Scientist: How does a binder grip a surface where charged side chains lie among aromatic and aliphatic ones? That is the problem posed by this Knr4/Smi1-like domain-containing protein from Bacteroidota.

The target sequence is: MTGQSKARTKEKKERYLASLEYKYFNITKMEKSTIEKINDFFTNNMIAKGTPSNLEEIVHAEKELGIEFDKDYVYFLLNYGGSLIKNKEIYGLHNSELMGEDSIISLTKRFREEESEHLDWLIIGTDYAGNPIGISKEGKVLLQDYDYGELNVLSESFEDYILKALES

The starting nanobody, numbered sequentially rather than by an antibody scheme, is: EVQLQASGGGLVQAGGSLRLSCAASRSISGAYGTGWYRQAPGKQRELVASILRSGILIYPDSVKGRFAISRDNAENTVYLQMNSLKPEDTAVYYCNTVYLPPKKFWGQGTQVTVSS

The two are predicted to dock like this:
């Protein structure tokens, strides 16, 4: 590689990292206190924490599913990965050893194969009965109850969903 | 494909105990979860206890502290220990297994009757 080629590669990496840092800084609307509660939980429950994803993996998953992911959820993946918070499994791309091995890509695709509605949902977990829990295009956390045919709003935001999980 | 056999129901006086068993016809190690539900006449079927493959235990407030679910992986059997029974616990109890995406296998019900 020539000196000019190395300089352009380094400059491109630096712009990329700066772009990630800026996006990362502005990505979540979660309160600092919520983030502190999540960090405190995992400090005391390290095995429940997944492996953080990088942004490239998340962008790939968005393309694969045709969905723009909720920004608070992206923050969660970047910092914690698919994790178990108390009795709630929050699936990611790299899940905690305590959880199933499905990624959000495979999980969402499998639910799409069973049901064609809600194609813009990201499935991030299931309830105790295996009903899908997803984040809608509007950022709400929803539960589709297949036994009774009901659509339930579990939380108005991913942050609220996390807070409820921490209190469970 | 998975056949579940529930047993252990019966008549018991208030304050008594019963232990329900749910034996699976084959390994359920791939199941997402196993649970017990109950349905009293005129009411919706409700969760009583669930144990997920992760070890998470779920109980509604109505039975918390009185009922305990457990799993014997070697026997492919799930148990429900019911203590301090009340007449309100009278119902048909069902066990199930759940796979993802949701595919559920239900056992036949076993009657539990708690006399006042």
């Amino acid at each position: 590689m020539t000196g000019q080629s190395k300089a352009r590669t380094k400059e491109k990496k630096e712009r990329y990292l700066a772009s990630l840092e800026y996006k990362y800084f502005n990505i979540t609307k979660m309160e600092k206190s919520t983030i502190e509660k999540i960090n405190d939980f995992f400090t005391n429950n390290m095995i429940a924490k997944g492996t953080p994803s990088n942004l490239e993996e998340i962008v790939h998953a968005e393309k694969e599913l045709g969905i723009e992911f909720d920004k608070d959820y992206v923050y969660f993946l970047l910092n914690y990965g698919g994790s178990l918070i108390k009795n709630k499994e929050i699936y990611g791309l790299h899940n905690s050893e305590l959880m199933g091995e499905d990624s959000i890509i495979s999980l969402t695709k499998r639910f799409r194969e069973e049901e064609s509605e809600h194609l813009d949902w990201l499935i991030i977990g299931t309830d105790y009965a295996g009903n899908p829990i997803g984040i809608s295009k509007e950022g709400k956390v929803l539960l589709q109850d297949y036994d009774y045919g009901e659509l339930n709003v579990l939380s108005e935001s991913f942050e609220d969903y996390i807070l409820k999980a921490l209190e469970s | 494909e998975v056949q579940l056999q529930a047993s252990g129901g019966g008549l018991v006086q208030a304050g008594g105990s019963l232990r329900l068993s749910c034996a699976a016809s084959r390994s359920i190690s791939g199941a997402y979860g196993t649970g017990w539900y109950r349905q009293a006449p005129g009411k919706q079927r409700e969760l009583v206890a669930s144990i997920l493959r992760s070890g998470i235990l779920i109980y509604p407030d109505s039975v918390k502290g009185r009922f305990a679910i457990s799993r014997d992986n070697a026997e492919n059997t799930v148990y429900l220990q019911m203590n301090s029974l009340k007449p309100e616990d009278t119902a048909v109890y069902y066990c199930n297994t759940v796979y993802l995406p949701p595919k559920k296998f239900w056992g036949q019900g076993t009657q539990v009757t708690v006399s006042s």

Colleague: Every structure and outcome here is a computed prediction, not a laboratory measurement. Each mutant is compared with the template, the best design so far.

Scientist: In the binder's CDR2, I56 rests against the target's L84 and N87. Suppose I56V were introduced. What would happen to binding?

Colleague: It would likely improve, so this becomes the template. Valine keeps both contacts with one carbon fewer, while binder R45 and V98 lose theirs. The contacts don't explain the gain.

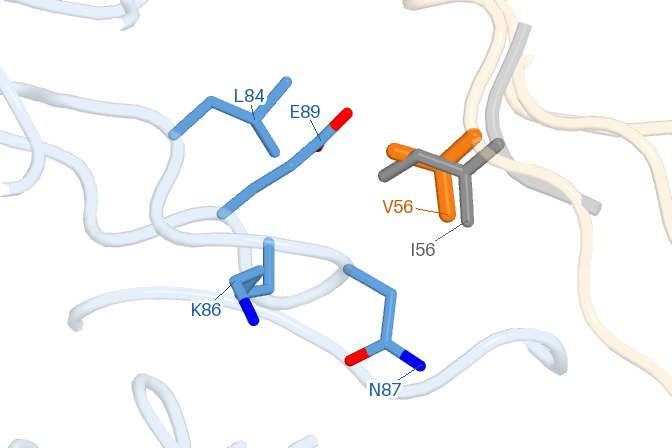
I56V beside target L84, N87 and E89, with the old side chain gray, the new one orange and target residues blue. Dashes in these pictures mark polar contacts in a single prediction; some don't hold up in repeat predictions, and the text doesn't count them.

Scientist: In CDR3, L100 lies against target T126 and G130, and P101 against R110, F111 and E114. Does L100T with P101K outperform the template?

Colleague: No, it is predicted to underperform badly, with no reliable placement on the target. Losing leucine's hydrophobic surface or proline's rigidity could be responsible.

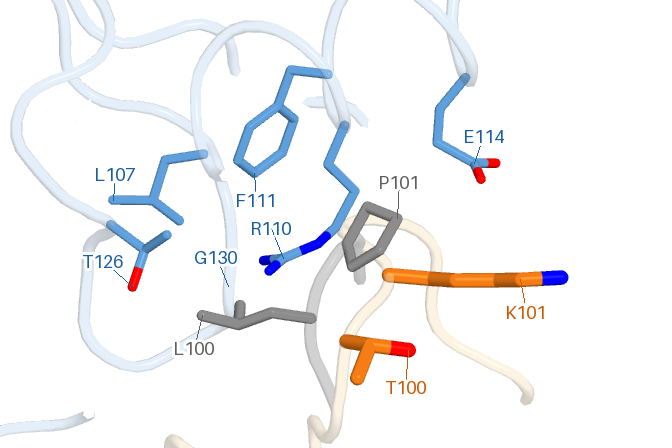
L100T and P101K near target R110, F111, E114 and T126.

Scientist: Y32 in CDR1 hydrogen-bonds to target T126 and the D127 backbone and touches Y128. S54 in CDR2 hydrogen-bonds to target E89. Does Y32H with S54N sacrifice binding strength?

Colleague: Yes, predicted strength drops. Histidine keeps both hydrogen bonds but loses Y128, and asparagine only grazes L84, E89 and L98. Either loss might matter.

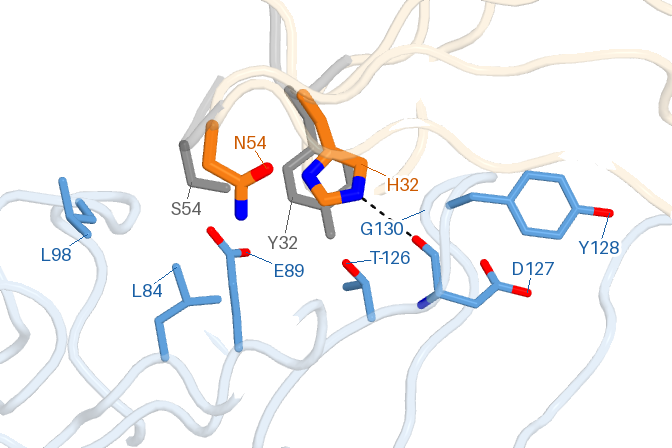
Y32H and S54N near target E89, T126, D127 and Y128.

Scientist: I58 in CDR2 touches target Y128, and P102 in CDR3 touches F111, G130 and Y146. Is I58E with P102R neutral for binding?

Colleague: No, it's predicted to be beneficial, and both are carried forward. Arginine keeps F111 and Y146 and adds a salt bridge to E115, while glutamate just brushes N87 and Y128. Binder Y32 also trades its D127 and Y128 contacts for a hydrogen bond to E89. Neither replacement can take sole credit.

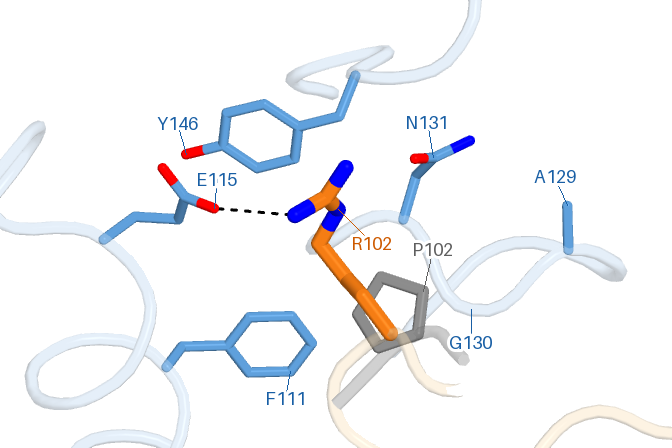
P102R near target F111, E115 and Y146.

Scientist: L52 in CDR2 hardly reaches target E89 and Y128. What would L52F do?

Colleague: It would probably weaken binding greatly. The ring does meet Y128, but a rigid, nonpolar group may fit poorly beside the acidic E89 and D127.

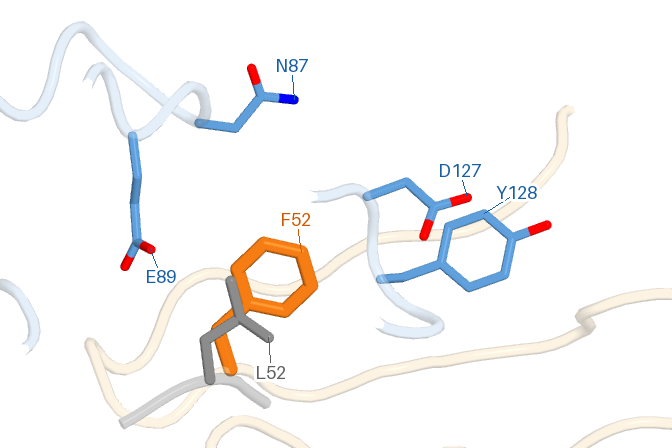
L52F near target E89, D127 and Y128.

Scientist: V56 touches target L84 and N87, while L100 touches T126 and hydrogen-bonds to R110 through its backbone. Does V56H with L100R beat the template?

Colleague: No, it's predicted to fall far short, and no dependable complex emerges. Histidine may crowd its site, or arginine may be a poor substitute for a hydrophobic side chain.

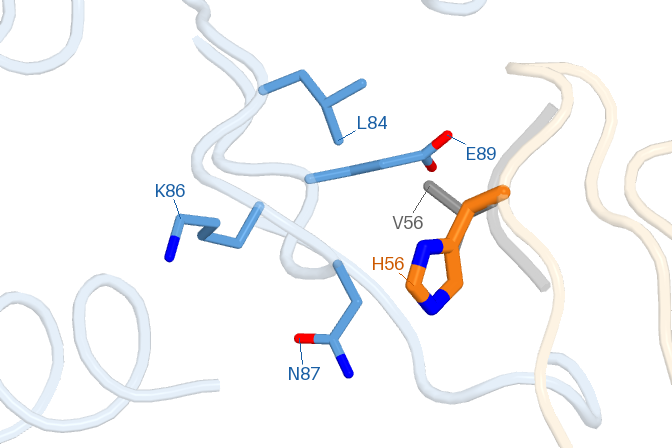
V56H, laid onto the template's pose, near target L84 and N87.

Scientist: Take L100 again, on target T126 and R110, and P101, on F111 and E114. Does L100Q with P101G cost binding strength?

Colleague: Yes, heavily, in the prediction. Glutamine hydrogen-bonds to R110 but leaves T126, and glycine loses F111. The new bond apparently cannot offset lost packing or a looser loop.

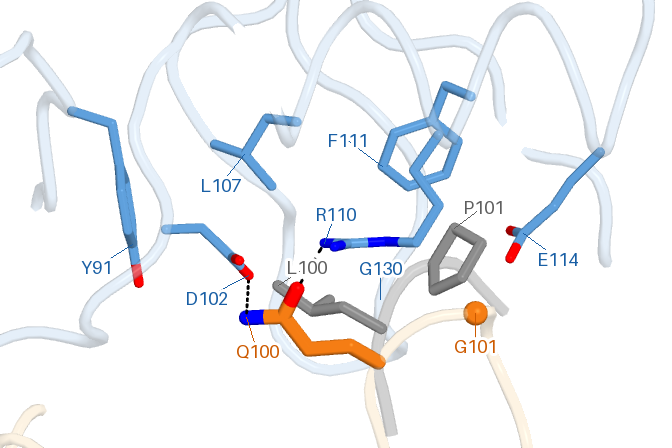
L100Q and P101G near target R110, F111 and E114.

Scientist: Is L100D alone, at that same T126 and R110 contact, a neutral change?

Colleague: No, it's predicted to be severely detrimental. Aspartate loses both contacts and sits near target E114, where like charges probably repel. Binder Y32 also gives up its bonds to E89 and T126 for one to R110.

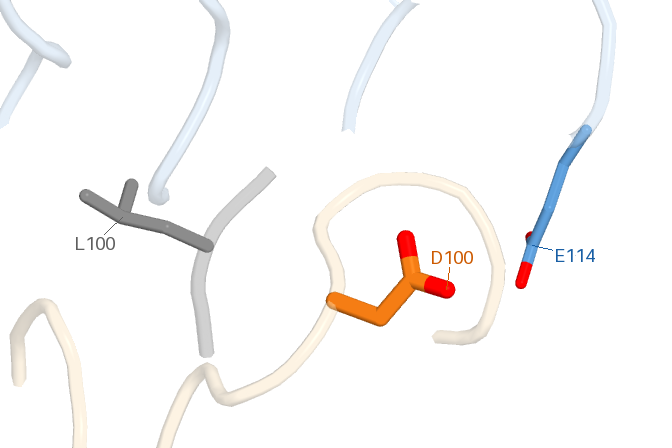
L100D near target E114, with the old binder laid onto the new pose.

Scientist: R102 lies against target F111 and Y146 and pairs with E115. Suppose we had R102M?

Colleague: Probably little change in binding, so arginine stays. Methionine touches all three residues without a salt bridge. That suggests a long side chain packed against the aromatic rings is enough, charged or not.

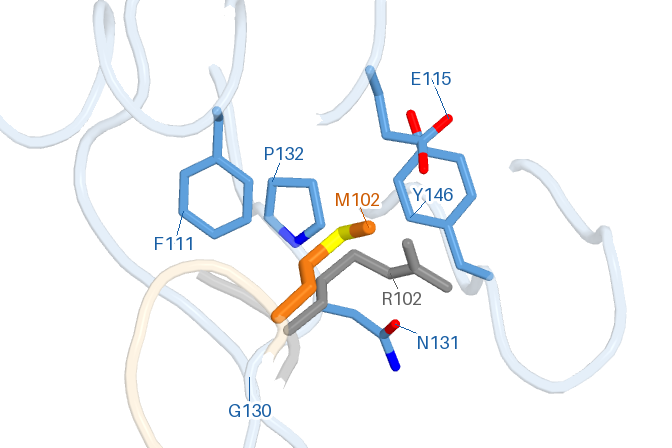
R102M near target F111, E115 and Y146.

Scientist: S54 bonds to target E89, and V98 in CDR3 rests on A129. Does S54Q with V98I outperform the template?

Colleague: No, predicted binding is much poorer, and the nanobody finds no convincing position. Both side chains grow, so crowding at either is plausible.

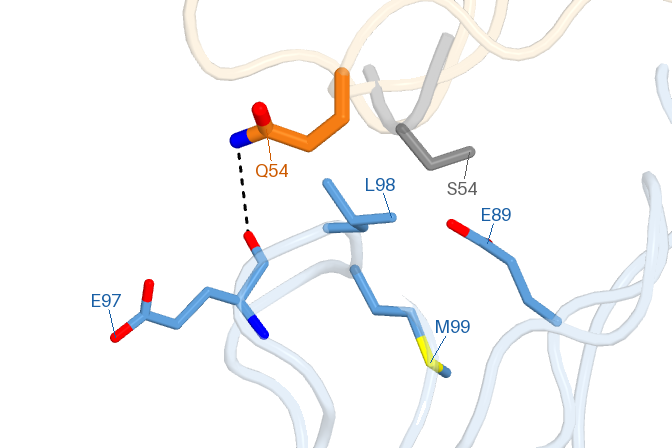
S54Q near target E89, L98 and M99.

Scientist: Does S54L alone, replacing that partner of target E89, sacrifice strength?

Colleague: Yes, a great deal is expected to go, and the binding geometry becomes uncertain. Leucine is bulkier and has no hydroxyl to offer the carboxylate, which suggests the site suits a small hydrogen-bond donor.

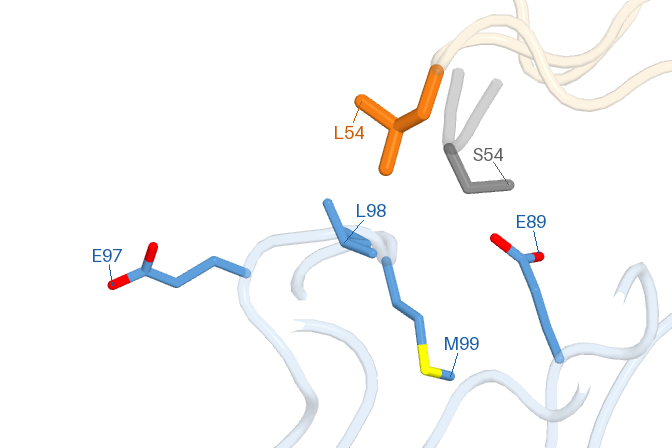
S54L near target E89, L98 and M99.

Scientist: With L52 skimming target E89 and Y128, and S54 bonded to E89, is L52H with S54M neutral?

Colleague: No, it's predicted to be very harmful, with no trustworthy arrangement of the two proteins. Losing serine's hydroxyl could suffice, though histidine's share is unknown.

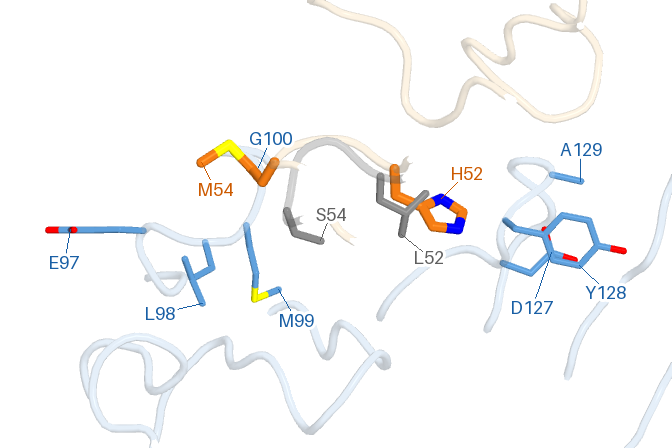
L52H and S54M near target L98, D127 and Y128.

Scientist: R53 in CDR2 lightly touches target L98 and G100, and V98 sits on A129. What would R53K with V98Y do?

Colleague: Binding would probably weaken. Tyrosine spreads over Y128, A129 and G130 and makes backbone hydrogen bonds there, while lysine has no lasting contact. But binder Y32 loses T126 and K104 loses A129, so the large ring may gain its contacts at its neighbours' expense.

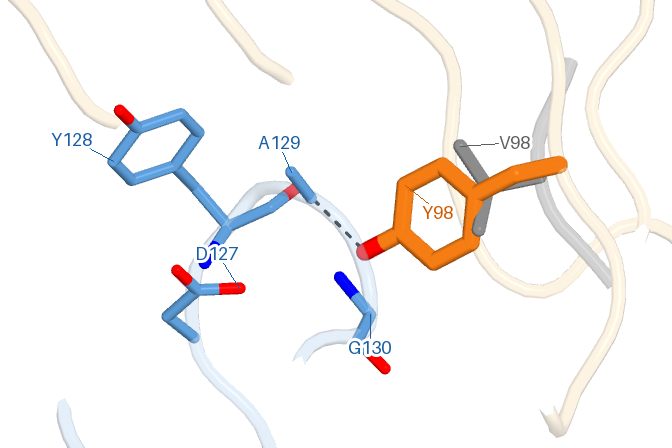
V98Y near target Y128, A129 and G130.

Scientist: Does L100Q by itself, at the contact with target T126 and R110, outperform the template?

Colleague: No, it's predicted to do far worse, without a well-defined complex. So this replacement is damaging even with P101 intact. Since glutamine is uncharged and similar in size, leucine's hydrophobicity seems to be what counts.

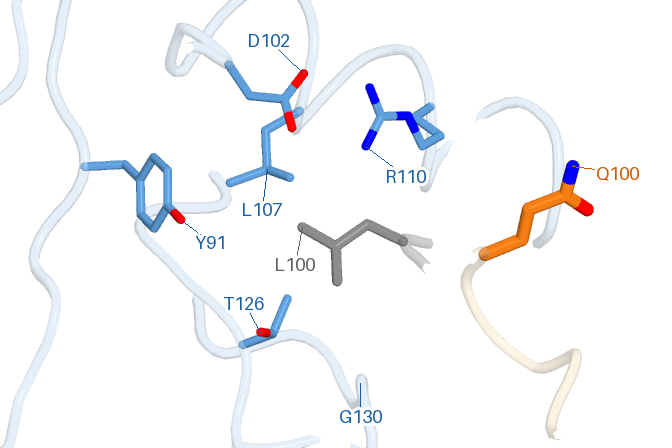
L100Q near target L107, R110 and T126.

Scientist: T34 in CDR1 has no persistent target contact, and L52 only skims target E89 and Y128. Does T34M with L52R sacrifice strength?

Colleague: No, predicted strength improves, and this becomes the template. Arginine forms a salt bridge with E89, hydrogen-bonds to the T126 backbone and lies against D127. Binder S50 also picks up Y128, and R102 bonds to N131. A flexible cation plausibly suits this acidic spot better than phenylalanine does. Methionine still makes no steady contact, but may help indirectly.

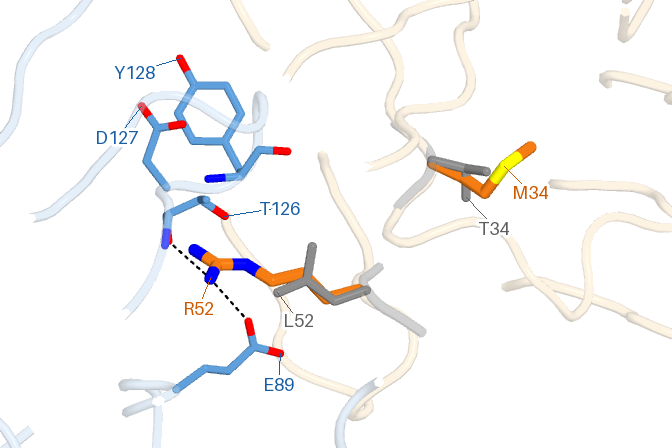
T34M and L52R near target E89, T126 and D127.

Scientist: R53 brushes target L98 and G100, and V56 now touches just N87. Is R53V with V56M neutral?

Colleague: No, the predicted loss is large. Methionine reaches L84, N87 and E89, while valine makes no stable contact. Binder R52 loses its bond to T126 and S50 leaves Y128, so either replacement may be unsettling CDR2.

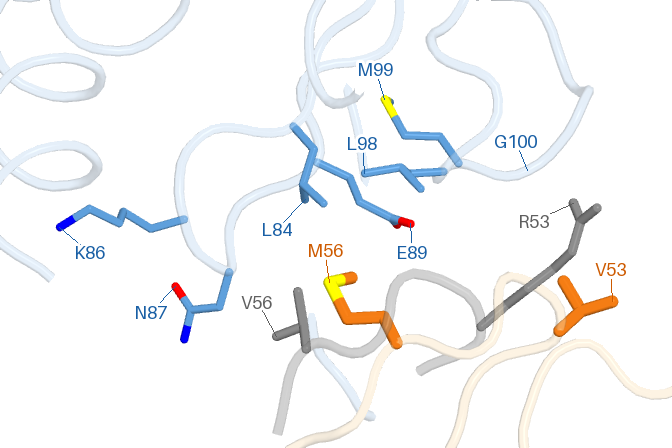
R53V and V56M near target L84, N87, E89 and L98.

Scientist: E58 now rests on target Y128, and L100 on T126. Suppose E58N and L100T were introduced?

Colleague: Binding would probably weaken sharply. Asparagine scarcely meets Y128, and threonine shifts to R110 and E114, hydrogen-bonding to the latter. Binder Y32 loses E89 and T126. This fits a need for leucine at 100, though E58N may contribute.

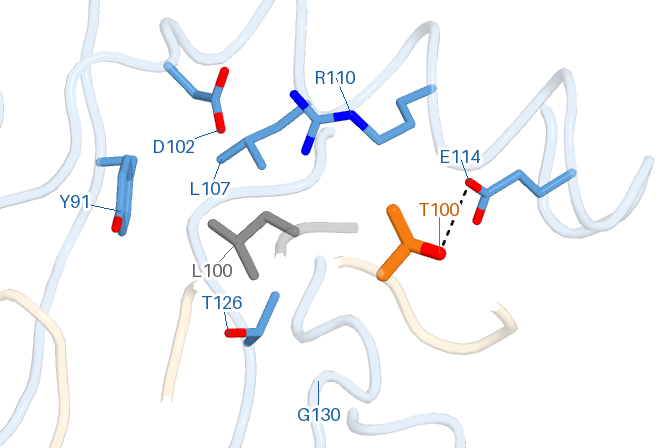
L100T near target R110, E114 and T126.

Scientist: Which design is best overall?

Colleague: The one carrying T34M, L52R, I56V, I58E and P102R. It is predicted to bind far better than the start, with a confidently modelled interface.

Its sequence is: EVQLQASGGGLVQAGGSLRLSCAASRSISGAYGMGWYRQAPGKQRELVASIRRSGVLEYPDSVKGRFAISRDNAENTVYLQMNSLKPEDTAVYYCNTVYLPRKKFWGQGTQVTVSS

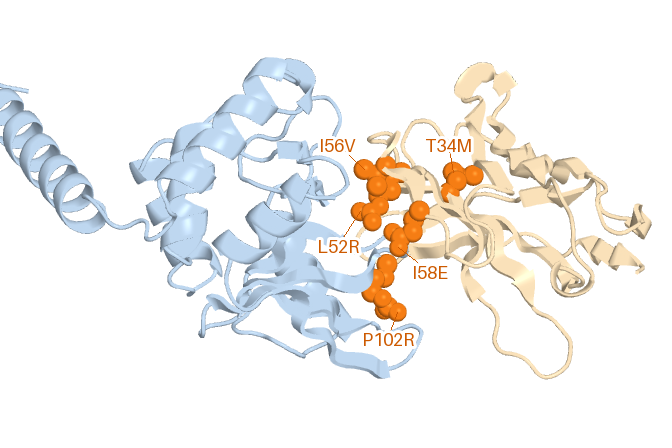
The final complex, with the target pale blue, the binder pale orange and side chains that differ from the start as orange spheres.

Scientist: So what does this target want from a binder?

Colleague: The predictions favor hydrogen-bond donors around target E89: tyrosine at binder position 32, arginine at 52 and a small serine at 54. In CDR3 they favor leucine at 100 against T126, proline at 101 against F111 and E114, and a long side chain, arginine or methionine, at 102 against F111 and Y146. Compact valines suit 56, by N87, and 98, by A129, although the evidence for 32, 98 and 101 comes only from double mutants.

The binder's Y37, L47, S50 and E58 surround target Y128, its R45 backbone bonds to Y148, and its K104 pairs with D147. Apart from position 58, those contacts go untested.

The predictions argue against polar or charged residues at 100, larger ones at 54 and phenylalanine at 52. They also warn against adding contacts that disturb the ones already there.